# Refining a nanobody against an ABM domain-containing protein

The target was an ABM domain-containing protein from Alteromonadaceae: MCTTTIEMVSYRLKAGISIEDLRATHSAVNNFCLAQPGFLYRSISQDEHQTWFDVVYWKTMDDAKAAGEAFMQSNIGQILVNLIDNTTMQMRHMLADAEAYPQMLAIYANHGTSETPGL

The starting binder was a 126-residue nanobody: EVQLQASGGGLVQAGGSLRLSCAASGRTSSIIAMAWFRQAPGKEREFVTAIDLFGVISSYTDSVKGRFTISRDNAKNTVYLEMNSLKPEDTAVYYCATSEKWKSGKYIREGDYDYWGQGTQVTVSS

Backbone model:
Amino acid sequence: MCTTTIEMVSYRLKAGISIEDLRATHSAVNNFCLAQPGFLYRSISQDEHQTWFDVVYWKTMDDAKAAGEAFMQSNIGQILVNLIDNTTMQMRHMLADAEAYPQMLAIYANHGTSETPGL
Amino acid sequence: EVQLQASGGGLVQAGGSLRLSCAASGRTSSIIAMAWFRQAPGKEREFVTAIDLFGVISSYTDSVKGRFTISRDNAKNTVYLEMNSLKPEDTAVYYCATSEKWKSGKYIREGDYDYWGQGTQVTVSS
């Protein structure tokens, strides 16, 4: 029995690095993630304080950790890390405690099992 | 250029505890790995443990496993070594080091490190 793992990475960019430099990595990082076993969803966003949040959903903790190891060996991993102010980087792995999906999305998210919320 | 300042050493009785700190200053935004090495009198400097940007520990040398714990605070640019159950053979100068290298292997060799602290003396008496 496996519980969805949520990986949250936050950081600010190094001095002299532009938002466009980071945005140029989004497609390649997405492609990296899509190729990893157990990948479910990625969203990268920025808050009002110029902090970036890269949130990734994995089927299991083992999938998330294996993807992290592969990322450390990848060219896109090196490119991304070079843009980040490492003094601001934080990373957490969390186990999903509750999840809710629209009925149509829940069908696609599970292998034939609907997780429609009950009333 | 990165400067490293190690502190927290001292004289302690066998079975005691110490916590070492190593603060990095200067151009710290590119530090990937931080480590502790030690050099006992008359011996070559040896690897103790290392931790990378993501908190992954490369290893602990066998003689300190279960007794020493490395940790890192990215915001403070500081690496720590919590040392418990100290033994006379732990007596050494403890050096911290940082690496800016991106690599696929473990950070266990002296050649992996770009900058070194001045060291802090740990002396464990019987």

Residues are numbered sequentially along each chain, not by an antibody scheme. All structures and binding outcomes came from prediction rather than measurement.

The target site combined a hydrophobic patch (helical M72 and V81, loop residue M89 and strand residue M91) with a polar region around K14, D85, N86 and T87. The binder initially covered the patch with L53 and F54 of CDR2 and W102 of CDR3, while CDR1 and nearby framework residues met the polar region. Each round made replacements in the template, meaning the best design so far.

## Round 1: I31→L + S104→A

Computationally, the binder carrying I31→L + S104→A bound comparably to the template, which was kept. In CDR1, leucine preserved the hydrogen bond to target N86, which used the binder's backbone. In CDR3, alanine gave up most of serine's contact with target Q73, and framework N77 stopped packing against target T87. Together, these losses appeared tolerable.

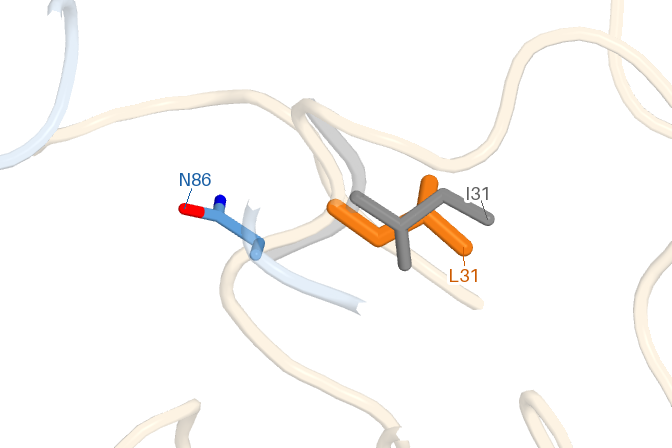
I31→L beside target N86, with the old side chain in gray, the new one in orange and the target residue in blue. Here and below, any dashes link polar atoms that lie close in one sampled model; some don't hold up in repeat predictions, and the text doesn't count them.

## Round 2: K103→N

K103→N in the binder was predicted to strengthen binding. The CDR3 lysine had only grazed target M72, whereas asparagine rested against target Q73. Binder F54 also reached target F71, and binder W102 gained a hydrogen bond to the backbone of target S74. The shorter, neutral side chain may have let the loop settle more closely. This design became the template.

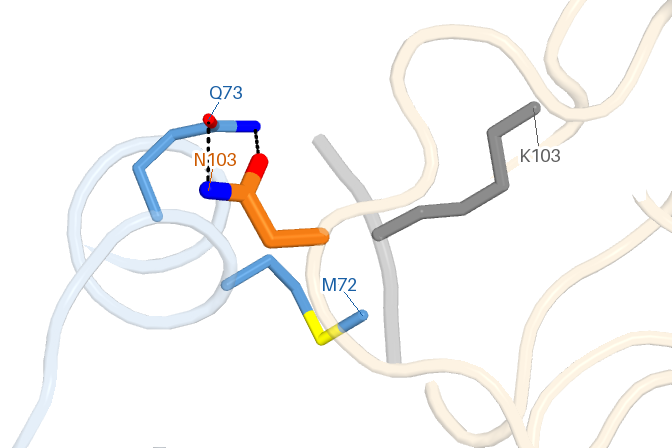
K103→N with target M72 and Q73.

## Round 3: D52→Y

Applied to the template, D52→Y was predicted to disfavor binding strongly. The CDR2 aspartate had made only marginal contact with target M72, yet the variant could not be placed reliably on the target. So little contact did not explain the loss, though aspartate may have supported the loop's shape. D52 stayed.

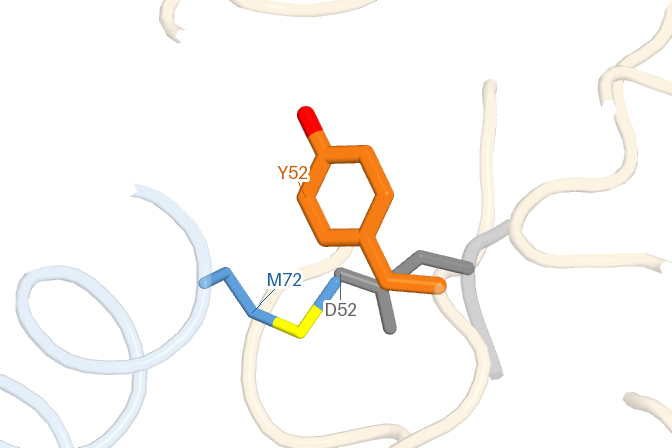
D52→Y beside target M72.

## Round 4: S30→K

The binder carrying S30→K was computed to bind far less well than the template and was set aside. The CDR1 serine had formed a hydrogen bond with target K14, while lysine merely brushed target K14 and N86. Losing that bond and bringing two positive charges together probably both contributed.

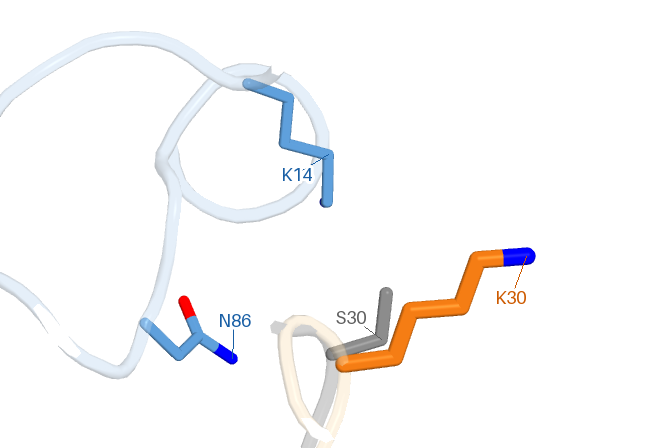
S30→K with target K14 and N86.

## Round 5: F54→E

F54→E greatly weakened predicted binding. The CDR2 phenylalanine had lain against target F71, M72, M89 and M91, and with glutamate no dependable binding arrangement emerged. A carboxylate is costly to remove from water, and these nonpolar partners probably offered little in return. The template was unchanged.

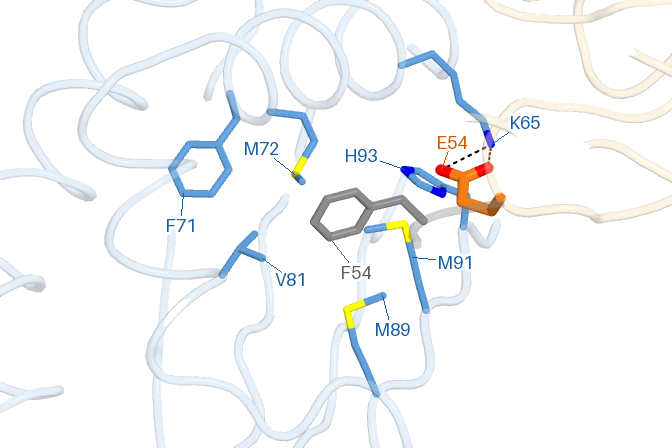
F54→E among target residues including F71, M72, M89 and M91.

## Round 6: S29→T + L53→S

Applied to the template, S29→T + L53→S heavily disfavored modelled binding. Binder S29 had contacted target K14 and D85 and hydrogen-bonded to N86, while binder L53 had packed against target N86 and M89. The variant's position on the target was uncertain. Removing leucine's hydrophobic surface was a plausible cause, but the two effects could not be separated. Neither replacement was kept.

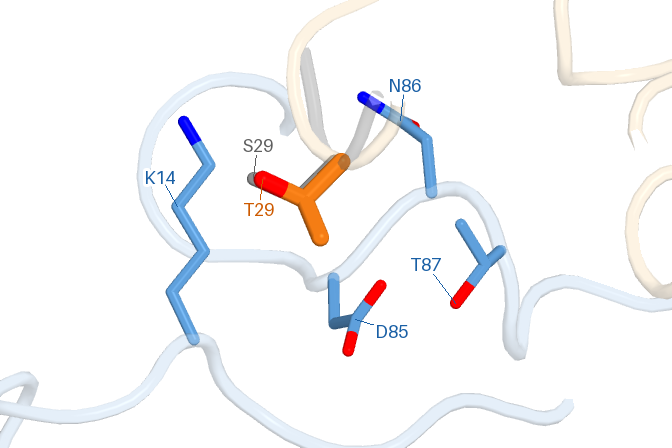
S29→T with target K14, D85, N86 and T87.

## Round 7: F54→L + W102→G

Computationally, the binder carrying F54→L + W102→G bound much more poorly than the template. No convincing complex formed, and the pair was dropped. Binder W102 had spanned target F71, M72, G77, Q78 and V81 and hydrogen-bonded to the backbones of M72 and S74. Leucine kept position 54 hydrophobic, whereas glycine removed the entire indole, making W102→G the likelier cause, although it was not tested alone.

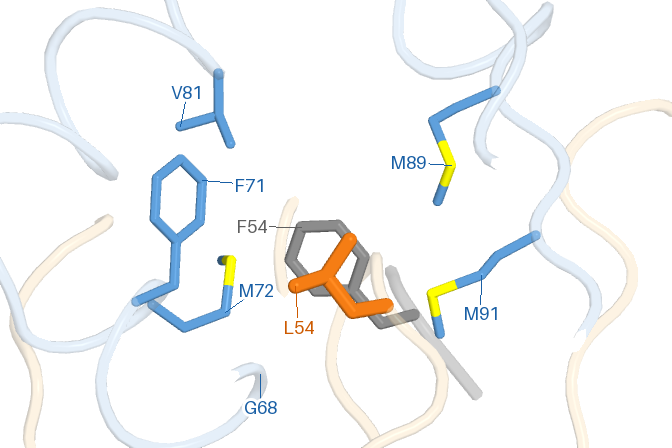
F54→L among target residues including F71, M72, M89 and M91.

## Round 8: S29→N

S29→N in the binder strengthened predicted binding and entered the template. Asparagine retained the packing against target D85 and the backbone-to-backbone hydrogen bond with target N86, but lost serine's contact with target K14 and its other bond to N86. The contacts therefore did not explain the gain.

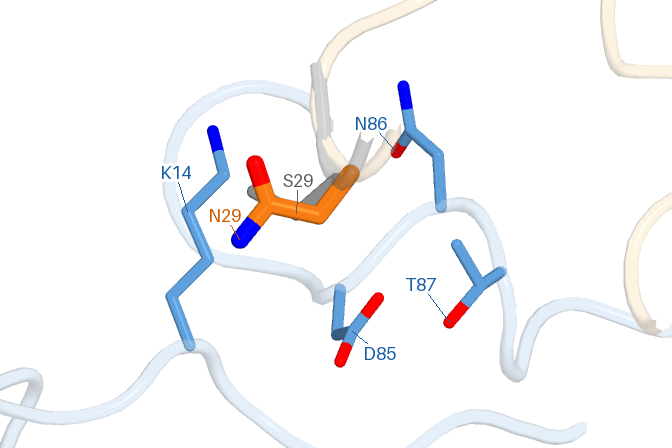
S29→N with target K14, D85, N86 and T87.

## Round 9: I32→F

Applied to the template, I32→F was predicted to disfavor binding. The CDR1 isoleucine had lightly touched target M72, V81 and N86, and phenylalanine packed more fully against M72 and V81. However, binder F54 lost target F71, and binder W102 lost its bond to target S74. The larger ring may have gained its contacts at its neighbors' expense. I32 was retained.

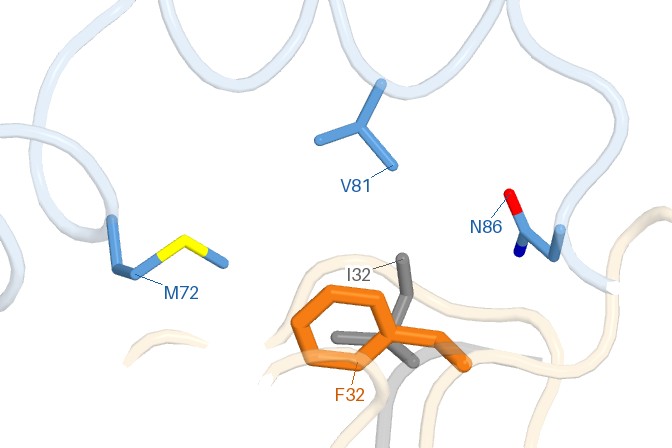
I32→F with target M72, V81 and N86.

## Round 10: L53→G

The binder carrying L53→G was computed to bind far worse than the template and was discarded. Glycine removed the side chain that had met target N86 and M89, leaving no reliable placement. Lost packing and a more flexible CDR2 were both plausible reasons, and the result reinforced the suspicion about L53→S in round 6.

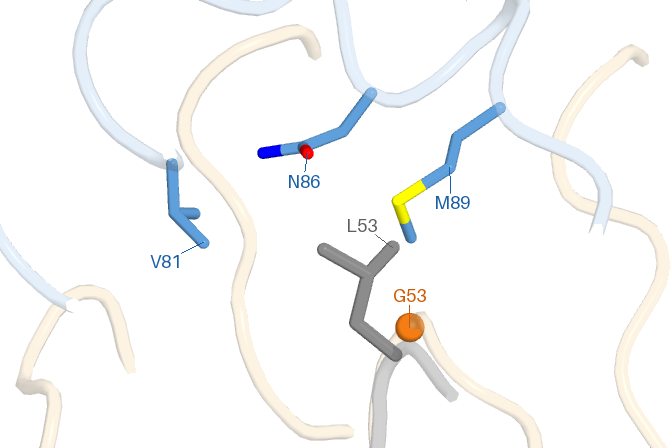
L53→G with target V81, N86 and M89.

## Round 11: F54→V

F54→V left predicted binding about as it was. Valine lost target F71 but still touched M72, M89 and M91. Elsewhere, binder V56 gained contact with target E69, while binder W102 lost its hydrogen bond to target M72. An aromatic ring thus seemed dispensable at position 54, though the template kept phenylalanine.

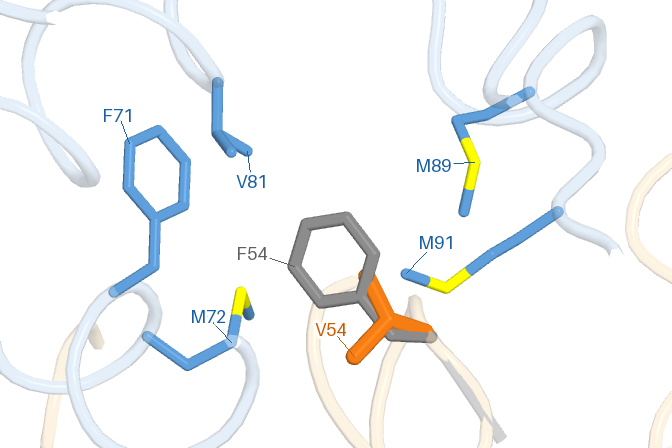
F54→V with target F71, M72, V81, M89 and M91.

## Round 12: D52→R

Applied to the template, D52→R strongly disfavored computed binding and was not adopted. Where aspartate had hardly met the target, arginine formed a salt bridge with target E69 and packed against M72. Binder N29 also gained a hydrogen bond to target N86. These attractive contacts could not account for the outcome, which again suggested a structural role for aspartate.

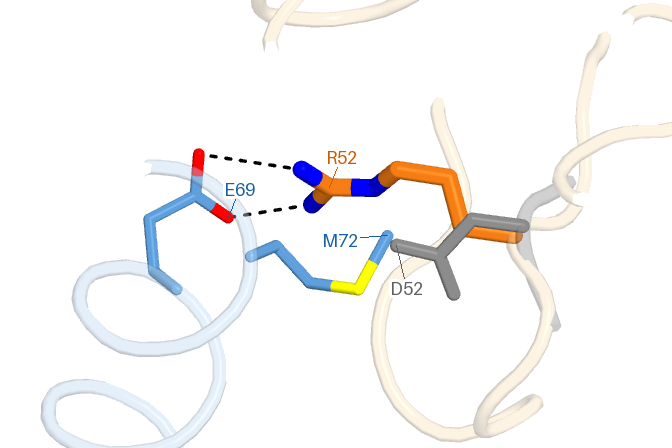
D52→R with target E69 and M72.

## Round 13: F54→Y

Computationally, the binder carrying F54→Y bound less well than the template, which stayed in place. Tyrosine kept target M72, M89 and M91 but lost F71. Valine had lost that same contact without a clear penalty, so a likelier explanation was the cost of fitting a hydroxyl on a rigid ring into nonpolar surroundings.

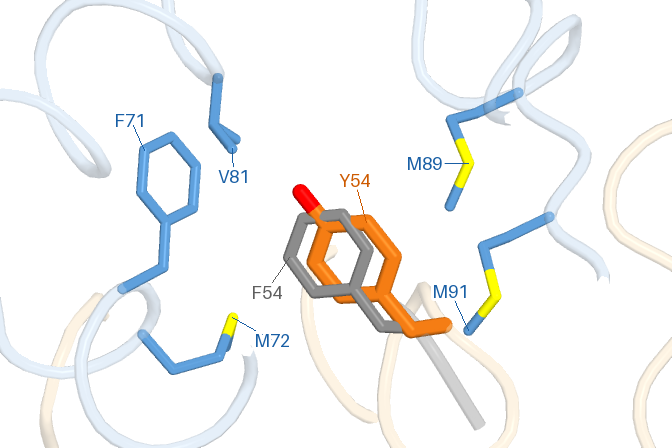
F54→Y with target F71, M72, V81, M89 and M91.

## Round 14: F54→R

F54→R in the binder was predicted to strengthen binding. Arginine gave up target F71 but kept the methionine contacts, adding a hydrogen bond to the backbone of target G68 and a salt bridge with target E69. Binder I32 also packed against target V81. Arginine's hydrocarbon stem apparently suited the patch while its charged tip found polar partners at the edge. This design became the template.

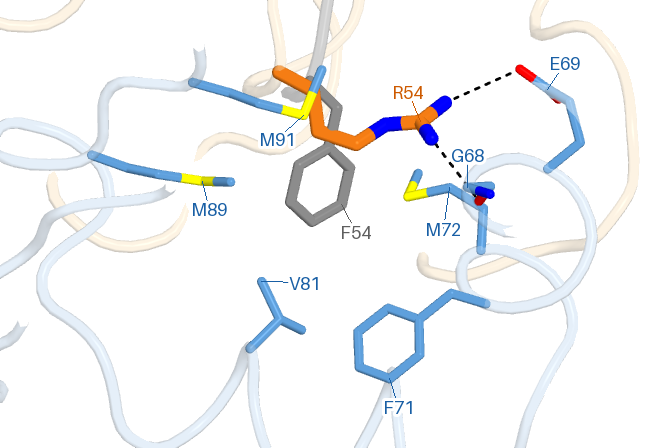
F54→R among target residues including G68, E69, M72, M89 and M91.

## Round 15: R54→K

Applied to the new template, R54→K sharply reduced predicted binding, and the complex could no longer be modelled with confidence. Positive charge alone was evidently insufficient. Lysine's shorter reach and compact amine may have failed to engage target G68 and E69 as the broad guanidinium group had. The template kept arginine.

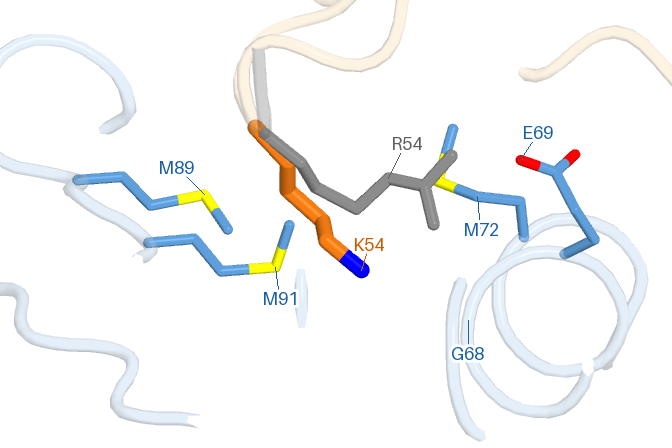
R54→K, laid onto the earlier design's pose, with target G68, E69, M72, M89 and M91.

## Round 16: D52→I + S104→G

The binder carrying D52→I + S104→G was computed to bind far worse than the template. Binder D52 had by now been resting against target M72, and binder S104 against target Q73, but the variant had no trustworthy placement. Earlier results pointed toward the loss of aspartate, although glycine could also have loosened CDR3. Both replacements were dropped.

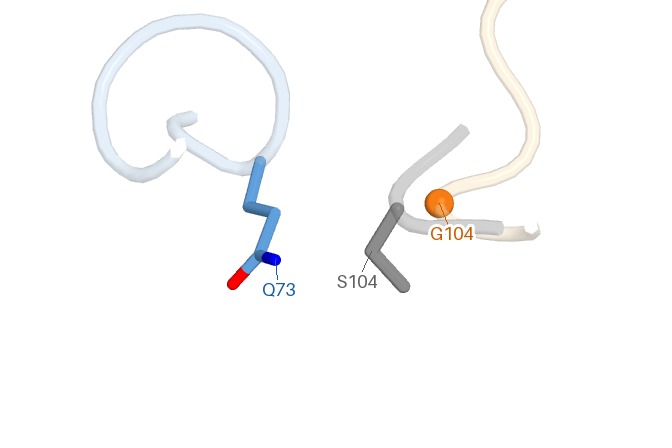
S104→G, laid onto the earlier design's pose, beside target Q73.

## Round 17: L53→F

L53→F left modelled binding essentially unchanged, so leucine stayed. Phenylalanine kept target N86 and M89 and added M72 and V81. Meanwhile, binder I32 lost target V81, binder D52 lost target M72, and framework A75 lost its backbone hydrogen bond with target T87. The extra bulk seemed mainly to redistribute contacts.

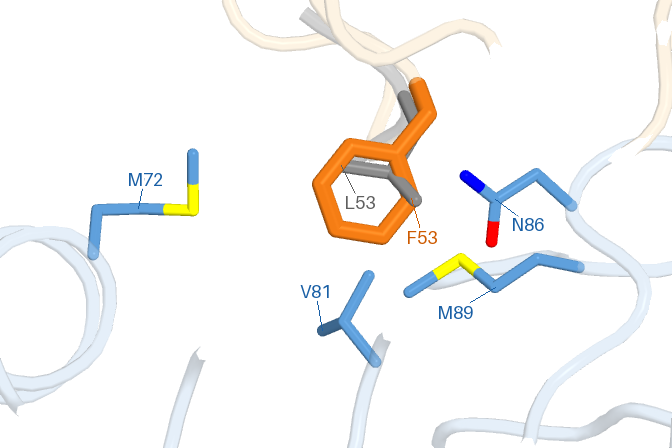
L53→F with target M72, V81, N86 and M89.

## Round 18: R54→I + S104→Y

Applied to the template, R54→I + S104→Y was predicted to favor binding, and both replacements were kept. Isoleucine surrendered arginine's polar bonds but packed against target G68, M72, M89 and M91. Where serine had met only target Q73, tyrosine also covered S74 and hydrogen-bonded to N75 and Q78.

Binder L53 and V56 gained contacts with target V81 and E69, respectively, while binder A75 and W102 lost their hydrogen bonds to target T87 and M72. Hydrophobic fit in CDR2 and longer polar reach in CDR3 could each have helped, but neither replacement was tested alone.

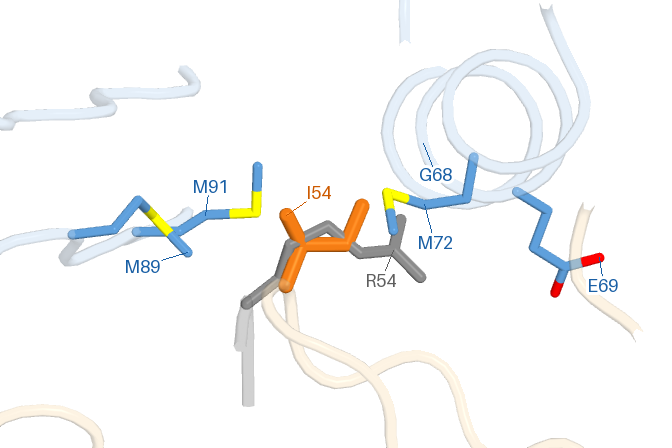
R54→I with target G68, E69, M72, M89 and M91.

## The final design

The best design came from round 18 and had this sequence: EVQLQASGGGLVQAGGSLRLSCAASGRTNSIIAMAWFRQAPGKEREFVTAIDLIGVISSYTDSVKGRFTISRDNAKNTVYLEMNSLKPEDTAVYYCATSEKWNYGKYIREGDYDYWGQGTQVTVSS

It carried S29→N + F54→I + K103→N + S104→Y relative to the starting nanobody and was predicted to bind far better, with a confidently modelled interface.

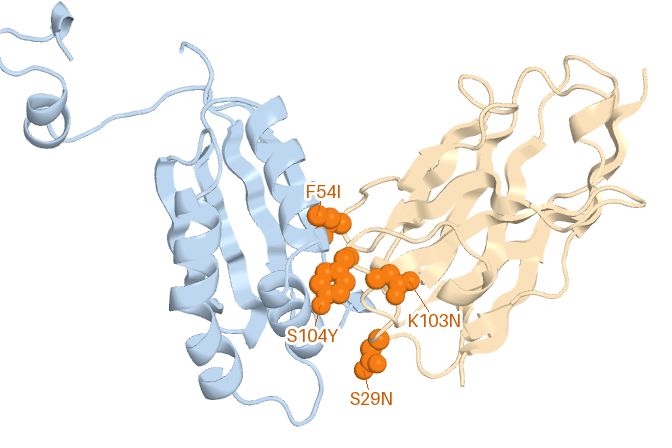
The final complex, with the target in pale blue, the binder in pale orange and the side chains that differ from the start as orange spheres.

## What this target wants from a binder

The predictions favored nonpolar coverage of target M72, V81, M89 and M91, carried by binder positions 53, 54 and 102. Leucine or phenylalanine served at 53. Position 54 accepted phenylalanine or valine and did better with arginine, while isoleucine paired with Y104 did best. W102 supplied broad packing and hydrogen bonding, although its contribution was never isolated.

Around that core, the predictions favored neutral polar residues on the binder: N29 beside target D85 and N86, S30 bonded to target K14, N103 near target Q73, and Y104 reaching target N75 and Q78. They also favored keeping binder D52 despite its modest contact.

They argued against lysine at 30, phenylalanine at 32, stripping the side chain from 53, and glutamate, lysine or tyrosine at 54. Larger rings at 32 and 53 brought no predicted gain, adding contacts only as neighboring residues lost theirs.